Reshaping a nanobody against Chitiniphilus acylphosphatase

The surface this nanobody covers on Chitiniphilus acylphosphatase is a helical face rich in charged and polar side chains, together with the strands beside it. All structures and binding effects described here are predicted by computation, not measured in a laboratory.

The target sequence is: MIARKLRIHGRVQGVGFRYSAWLEAKRLQVAGWVRNRRDGSVELYLLGEADAVAQLEDWAHRGPNAAYVENVEAEDSDIEDCAGFAERPTV

The starting nanobody is: EVQLVESGGGQVETGGSLRLSCQASGSTFSDYSMAWFRQRPGKEREFVATIFRYHNAITYGSSVKGRFTISRDNAKSTVYLQMNSLKPEDTAVYYCYAFQDYEKSWGQGTQVTVSS

Here is the predicted structure of the unmutated complex.
């Protein structure tokens, strides 16, 4: 189990990114959360098996078809107690 | 199906350097994101570094950032991990990992031992 936090920049809000991330997390059995940031970025917290988290991070470099991802910042994060994958309020 | 063979492991003193290689075969190498993982004694397999198929973006685990460098050579179907400033905590079996969409493949691993 590892935890990673991503900040996704580009045309990534209003394109179904959060919903698509939830679908990918469900498929890969990755827990965590996704939210929009007021600066226009999408933030992901990913908690799961190391290879499953890597696959979701790979998906995040593309996103849903309507998205245009310019940059993904990623870093190791502390493990939070998450049951499943949730959408969180915009900050 | 992609097949992976790691090489370059061995013993080195604290502060030393090693370069790992992972040779891929059986598929079009440029279609895969490539990563290194490691398994320290008594620990779960942990993330080390990824070089993504998308714009060759690179990310590192916090414990190796600034010391390790991942790179790839698509003409040779090879991914590398340059490991500098090695510490005893870096002692592990290092695994090459190739992935795209739902496809994934692991190498057999190569042992790196960093002595005090």
């Amino acid at each position: 189990m590892i935890a990673r936090k991503l900040r996704i920049h580009g045309r990534v809000q209003g394109v179904g990114f959060r919903y698509s991330a939830w679908l990918e997390a469900k498929r890969l059995q990755v827990a965590g959360w996704v939210r929009n940031r007021r600066d226009g970025s999408v933030e992901l917290y990913l908690l799961g098996e190391a290879d499953a988290v890597a696959q979701l991070e790979d998906w995040a470099h593309r996103g849903p078809n309507a998205a245009y991802v310019e940059n993904v910042e990623a870093e190791d994060s502390d493990i939070e107690d998450c049951a499943g994958f949730a959408e969180r309020p915009t900050v | 199906e992609v097949q992976l063979v790691e090489s370059g492991g061995g013993q080195v003193e604290t502060g030393g350097s090693l370069r790992l290689s992972c040779q891929a075969s059986g598929s079009t190498f440029s279609d895969y994101s490539m990563a290194w993982f490691r398994q320290r004694p008594g620990k779960e397999r942990e993330f080390v570094a990824t070089i993504f198929r998308y714009h060759n973006a690179i990310t590192y685990g916090s414990s190796v950032k600034g010391r390790f460098t991942i790179s790839r050579d698509n003409a040779k179907s090879t991914v590398y991990l340059q490991m500098n400033s090695l510490k005893p905590e870096d002692t592990a079996v290092y695994y090459c990992y190739a992935f795209q969409d739902y496809e994934k493949s692991w190498g057999q691993g190569t042992q790196v031992t960093v002595s005090s």

Residues are numbered sequentially along each chain, not by an antibody scheme. At the start, the binder's CDR2 lies over target E57, D58, H61 and R62, while CDR3 and the framework cover target A50, D51, A54 and Q55. Each round alters the parent sequence, meaning the best design so far, and is judged against it.

Introducing F52Q in CDR2 is predicted to lower binding sharply. In the parent, the phenylalanine packs against target E57, D58 and H61, but with glutamine the complex cannot be modelled reliably. Even polar side chains have nonpolar stems, and a broad ring probably covers these better than a flexible amide does.

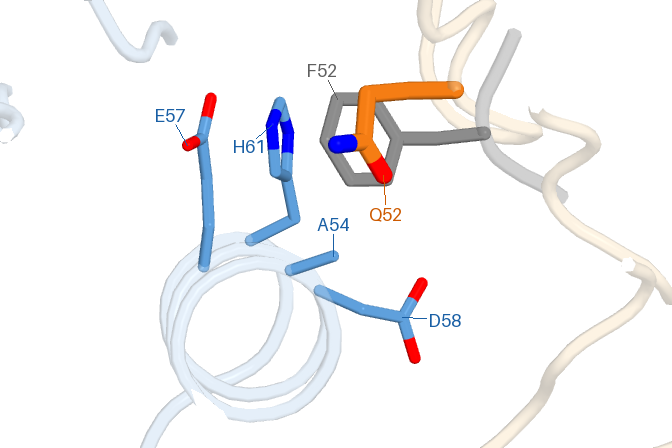
F52Q is shown near target A54, E57, D58 and H61, with the old side chain gray, the new one orange and target residues blue. The close-ups each come from a single predicted structure, whose polar contacts are dashed; the text counts only contacts that most of the models share.

Together, I58T in CDR2 and Q100N in CDR3 make predicted binding stronger. Neither position held a steady contact before, and now only N100 grazes target D58. Elsewhere, binder Y54 gains a hydrogen bond to target R62, and the backbone of binder Y60 gains one to target R4. However, binder Y102 leaves target R27, and binder R53 comes near the like-charged target R62. The benefit may come from the loops settling differently, and neither substitution can be credited alone. Both enter the parent sequence.

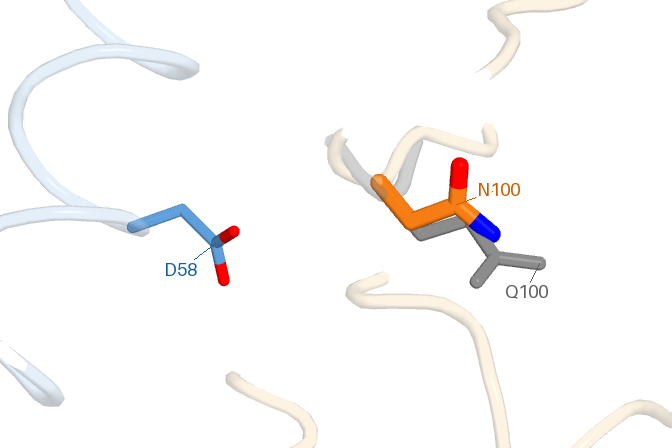
Q100N is shown with target D58.

Our calculations indicate that N100G with D101Y, both in CDR3, strongly disfavors complex formation. Binder D101 formed a salt bridge with target R62, despite lying close to the like-charged target D58. The tyrosine instead packs on target W59 and R62 and makes a backbone hydrogen bond to target R27, while the glycine backbone bonds to target Q55. Binder Y102 returns to target R27, but binder Y54 loses its bond to target R62. Weaker polar pairing with that arginine, or a floppier loop, may outweigh the new contacts.

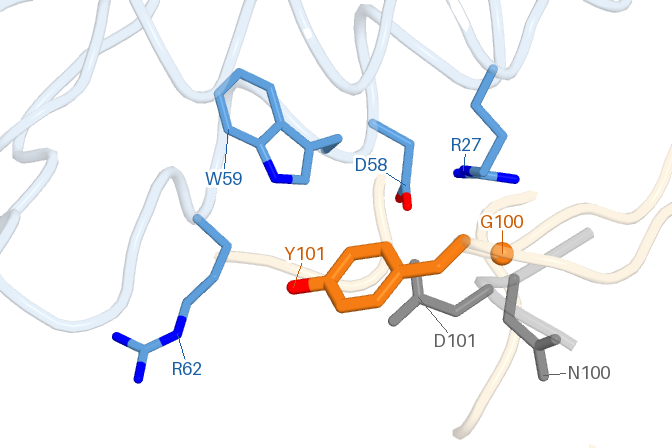
N100G and D101Y are shown with target R27, D58, W59 and R62.

Scoring F52L suggests much poorer binding. The ring's packing on target E57, D58 and H61 gives way to a complex with no dependable placement. Leucine is hydrophobic, so this result, alongside glutamine's, suggests that the site needs a flat aromatic surface.

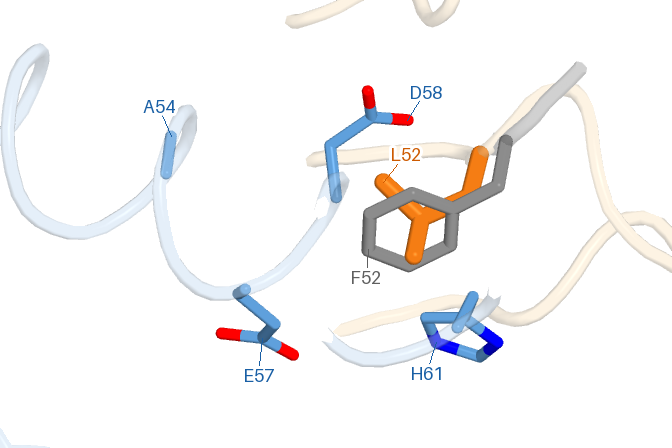
F52L is shown with target A54, E57, D58 and H61.

Against the target, F99Y in CDR3 makes for a far worse predicted binder. The phenylalanine rests on target A54, Q55 and D58, whereas the tyrosine variant finds no convincing binding mode. The only addition is a hydroxyl, which may lack room or a hydrogen-bonding partner against the helix.

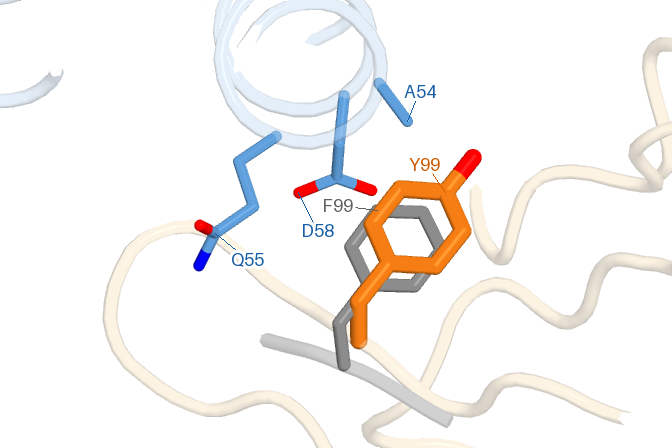
F99Y is shown with target A54, Q55 and D58.

Taken on its own, N56G in CDR2 appears to disfavor binding in the model. Neither residue touches the target consistently, so contacts do not explain the loss. Glycine may simply loosen the loop.

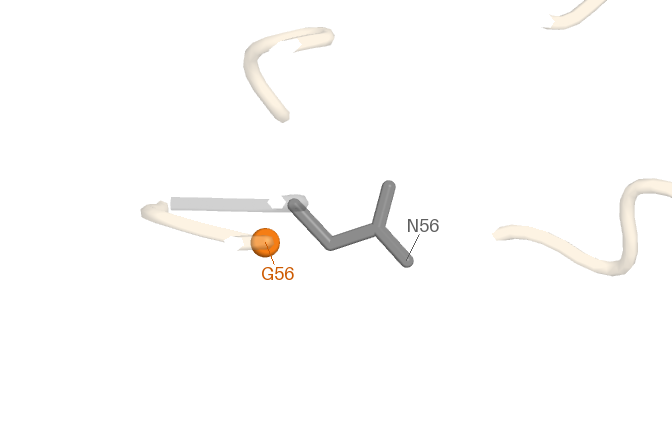
N56G is shown, with no target residue close enough to be drawn.

Introducing F99M is expected to raise binding. Methionine packs on the same target A54, Q55 and D58 as phenylalanine, and binder Y54 stops packing on target D58, so no added contact accounts for the gain. A slimmer, flexible, nonpolar chain may fit the helix more comfortably, which would also agree with the tyrosine result. M99 joins the parent sequence.

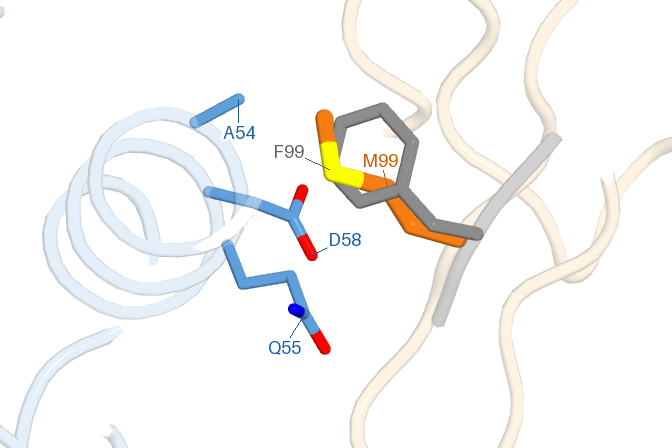
F99M is shown with target A54, Q55 and D58.

H55R in CDR2 makes computed binding stronger. Histidine only brushed target V69. Arginine packs on that valine, hydrogen bonds to the backbones of target H61 and V69, and makes a further bond to H61. Its length and multiple hydrogen-bond donors seem well suited to reaching backbone carbonyls where the helix and strand lie near each other. R55 is carried forward.

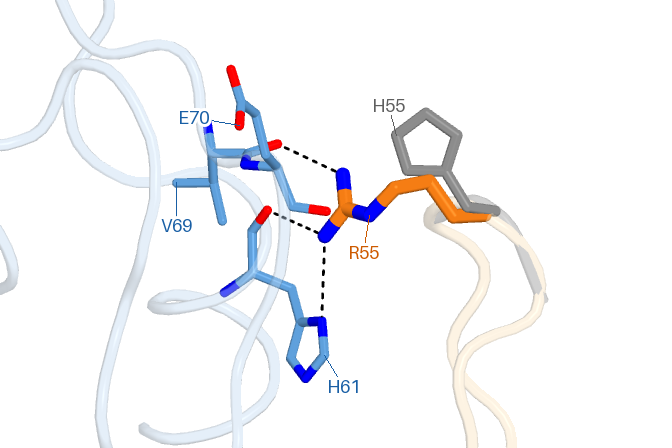
H55R is shown with target H61, V69 and E70.

Our calculations indicate that R55V heavily disfavors the complex. The arginine's hydrogen bonds to target H61 and V69 disappear along with its packing, and valine makes no lasting contact. A short side chain without donors presumably cannot span this gap.

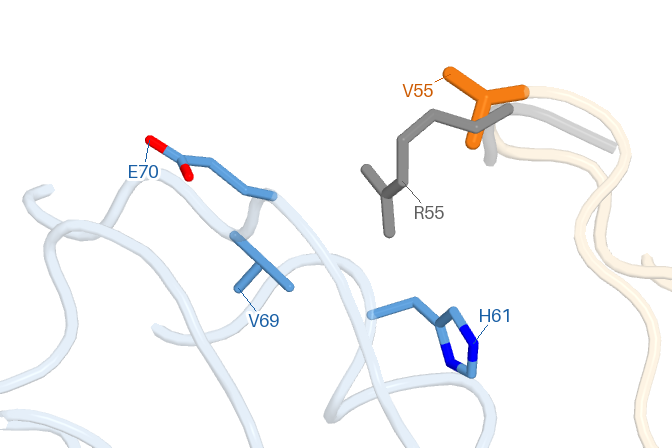
R55V is shown with target H61, V69 and E70.

Scoring F52L together with D101Y suggests far poorer binding. The pair removes both the ring on target E57, D58 and H61 and the salt bridge to target R62, and no reliable complex emerges. F52L already had this effect alone, so the round says little about D101Y except that it offers no rescue.

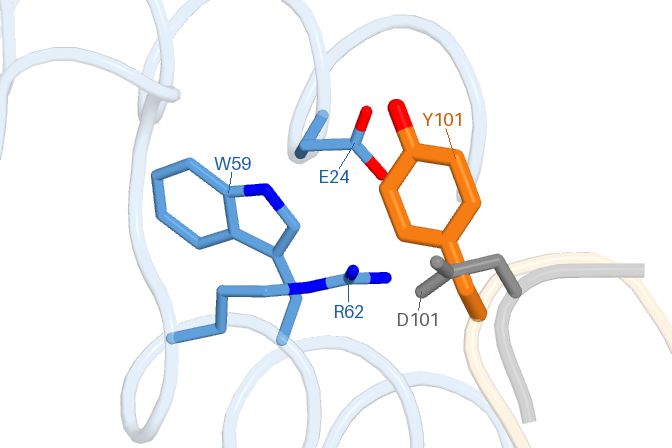
D101Y is shown with target E24, W59 and R62.

Against the target, R53F in CDR2 is predicted to make a much worse binder. The arginine forms a salt bridge with target D58, and with phenylalanine the binder's position becomes uncertain. A ring cannot supply the countercharge that this covered aspartate probably needs.

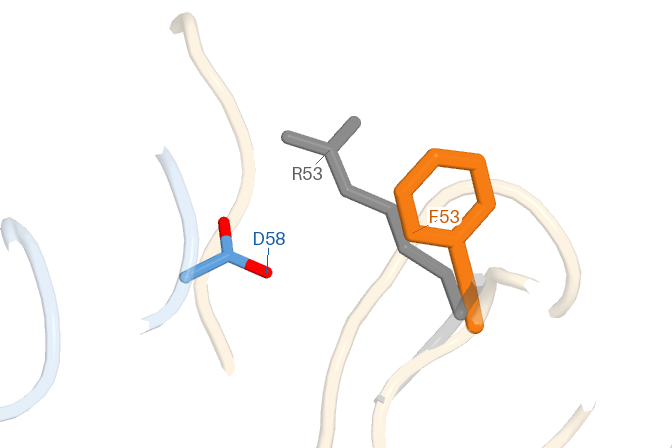
R53F is shown near target D58, with the variant laid onto the earlier design's pose.

Taken on its own, R53N appears to disfavor predicted binding severely. Again the salt bridge to target D58 is removed and no trustworthy complex results. Asparagine can donate hydrogen bonds but is short and neutral, so polarity alone seems unable to replace arginine's charge and reach.

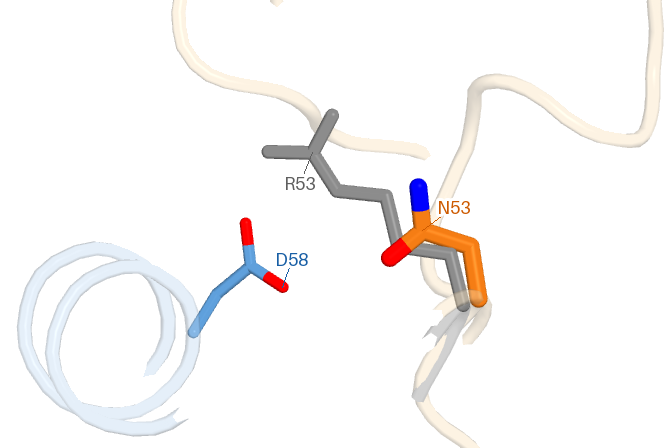
R53N is shown near target D58, with the variant laid onto the earlier design's pose.

Introducing F52Y is predicted to leave binding about the same. The ring still packs on target D58 and H61, and the contact with target E57 becomes a hydrogen bond. Elsewhere, the backbone of binder Y60 bonds to target R4, while binder E44 nears the like-charged target E49. This supports the idea that the ring is what matters, with the new bond perhaps just repaying the hydroxyl's lost water contacts. The parent keeps F52.

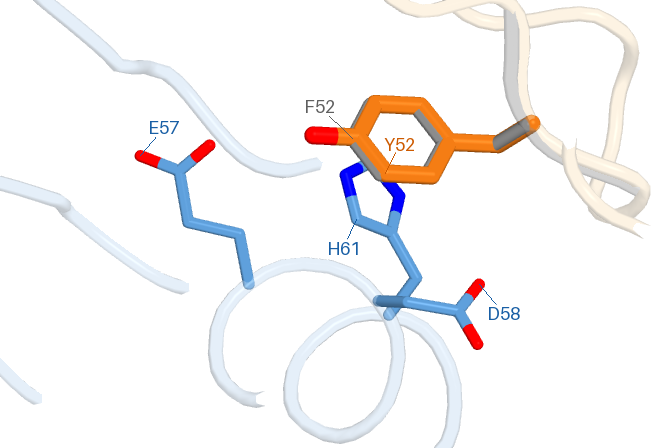
F52Y is shown with target E57, D58 and H61.

Combining R55Q and T59D in CDR2 makes modelled binding much weaker. Glutamine keeps none of the arginine's contacts with target H61 and V69. The aspartate turns threonine's hydrogen bond with target R4 into a salt bridge, but also sits close to the negative target E57. Losing the arginine is a likely cause, given the valine result, though the two effects cannot be separated.

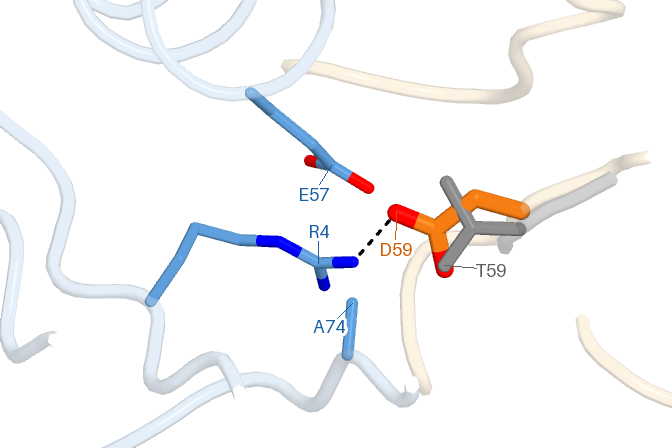
T59D is shown with target R4, E57 and A74.

Our calculations indicate that Y97Q in CDR3 greatly disfavors complex formation. Tyrosine packs on target D51, which glutamine scarcely reaches. Binder M99 also loses its packing on target Q55, and binder Y54 its hydrogen bond to target R62. The ring may therefore help seat the wider interface.

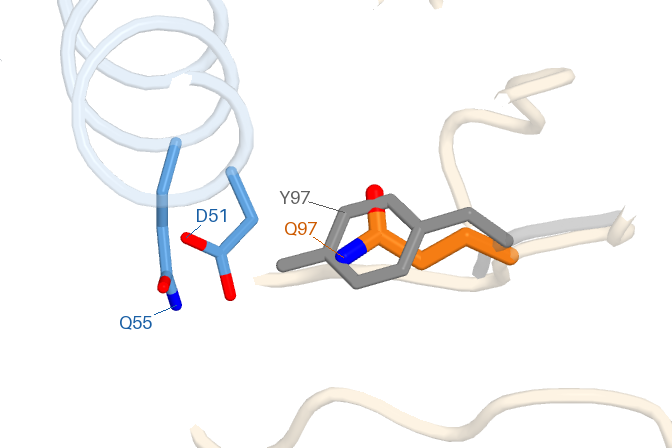
Y97Q is shown with target D51 and Q55.

Scoring S33T in CDR1 suggests essentially unchanged binding. Threonine preserves serine's hydrogen bond to target D58 and adds some packing on it. The shared hydroxyl seems to do the work, and the parent keeps S33.

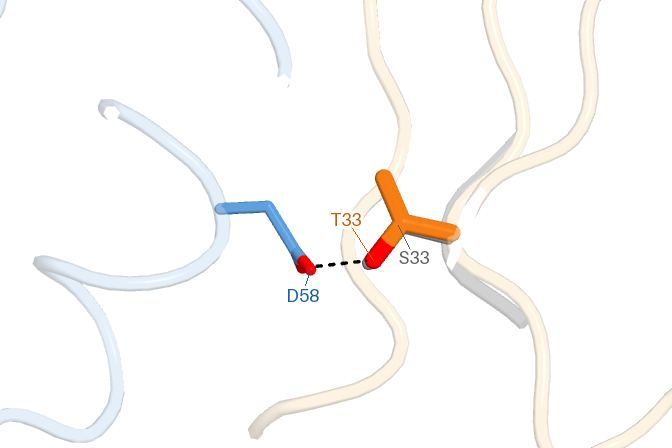
S33T is shown with target D58.

The best design carries H55R, I58T, F99M and Q100N. It is predicted to bind far better than the starting nanobody, with a confidently modelled interface.

Its sequence is: EVQLVESGGGQVETGGSLRLSCQASGSTFSDYSMAWFRQRPGKEREFVATIFRYRNATTYGSSVKGRFTISRDNAKSTVYLQMNSLKPEDTAVYYCYAMNDYEKSWGQGTQVTVSS

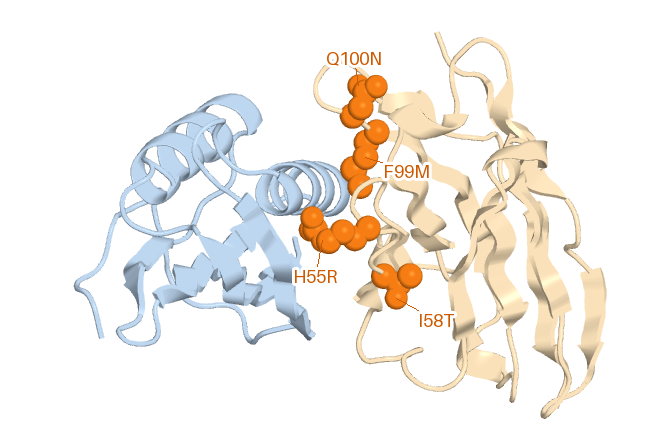
The whole final complex is shown with the target pale blue, the binder pale orange and the side chains that differ from the start as orange spheres.

For this target, the predictions favor a binder that surrounds the helix at target D58 with complementary side chains. That means arginine at binder position 53 for the salt bridge, a small hydroxyl at 33, and phenylalanine or tyrosine at 52. Methionine is the preferred residue tried at 99, against target A54, Q55 and D58. On one flank, binder R55 reaches the backbone of target H61 and V69, and on the other, binder Y97 covers target D51. Binder Y54 and D101 pair with target R62, and binder K104 with target D51, though none of these is tested alone.

The predictions argue against nonaromatic residues at binder position 52, neutral ones at 53, short ones at 55, glycine at 56, glutamine at 97 and tyrosine at 99. They also caution against assuming that a new contact is a gain, since an added salt bridge or extra packing can accompany a worse predicted binder when established interactions are lost.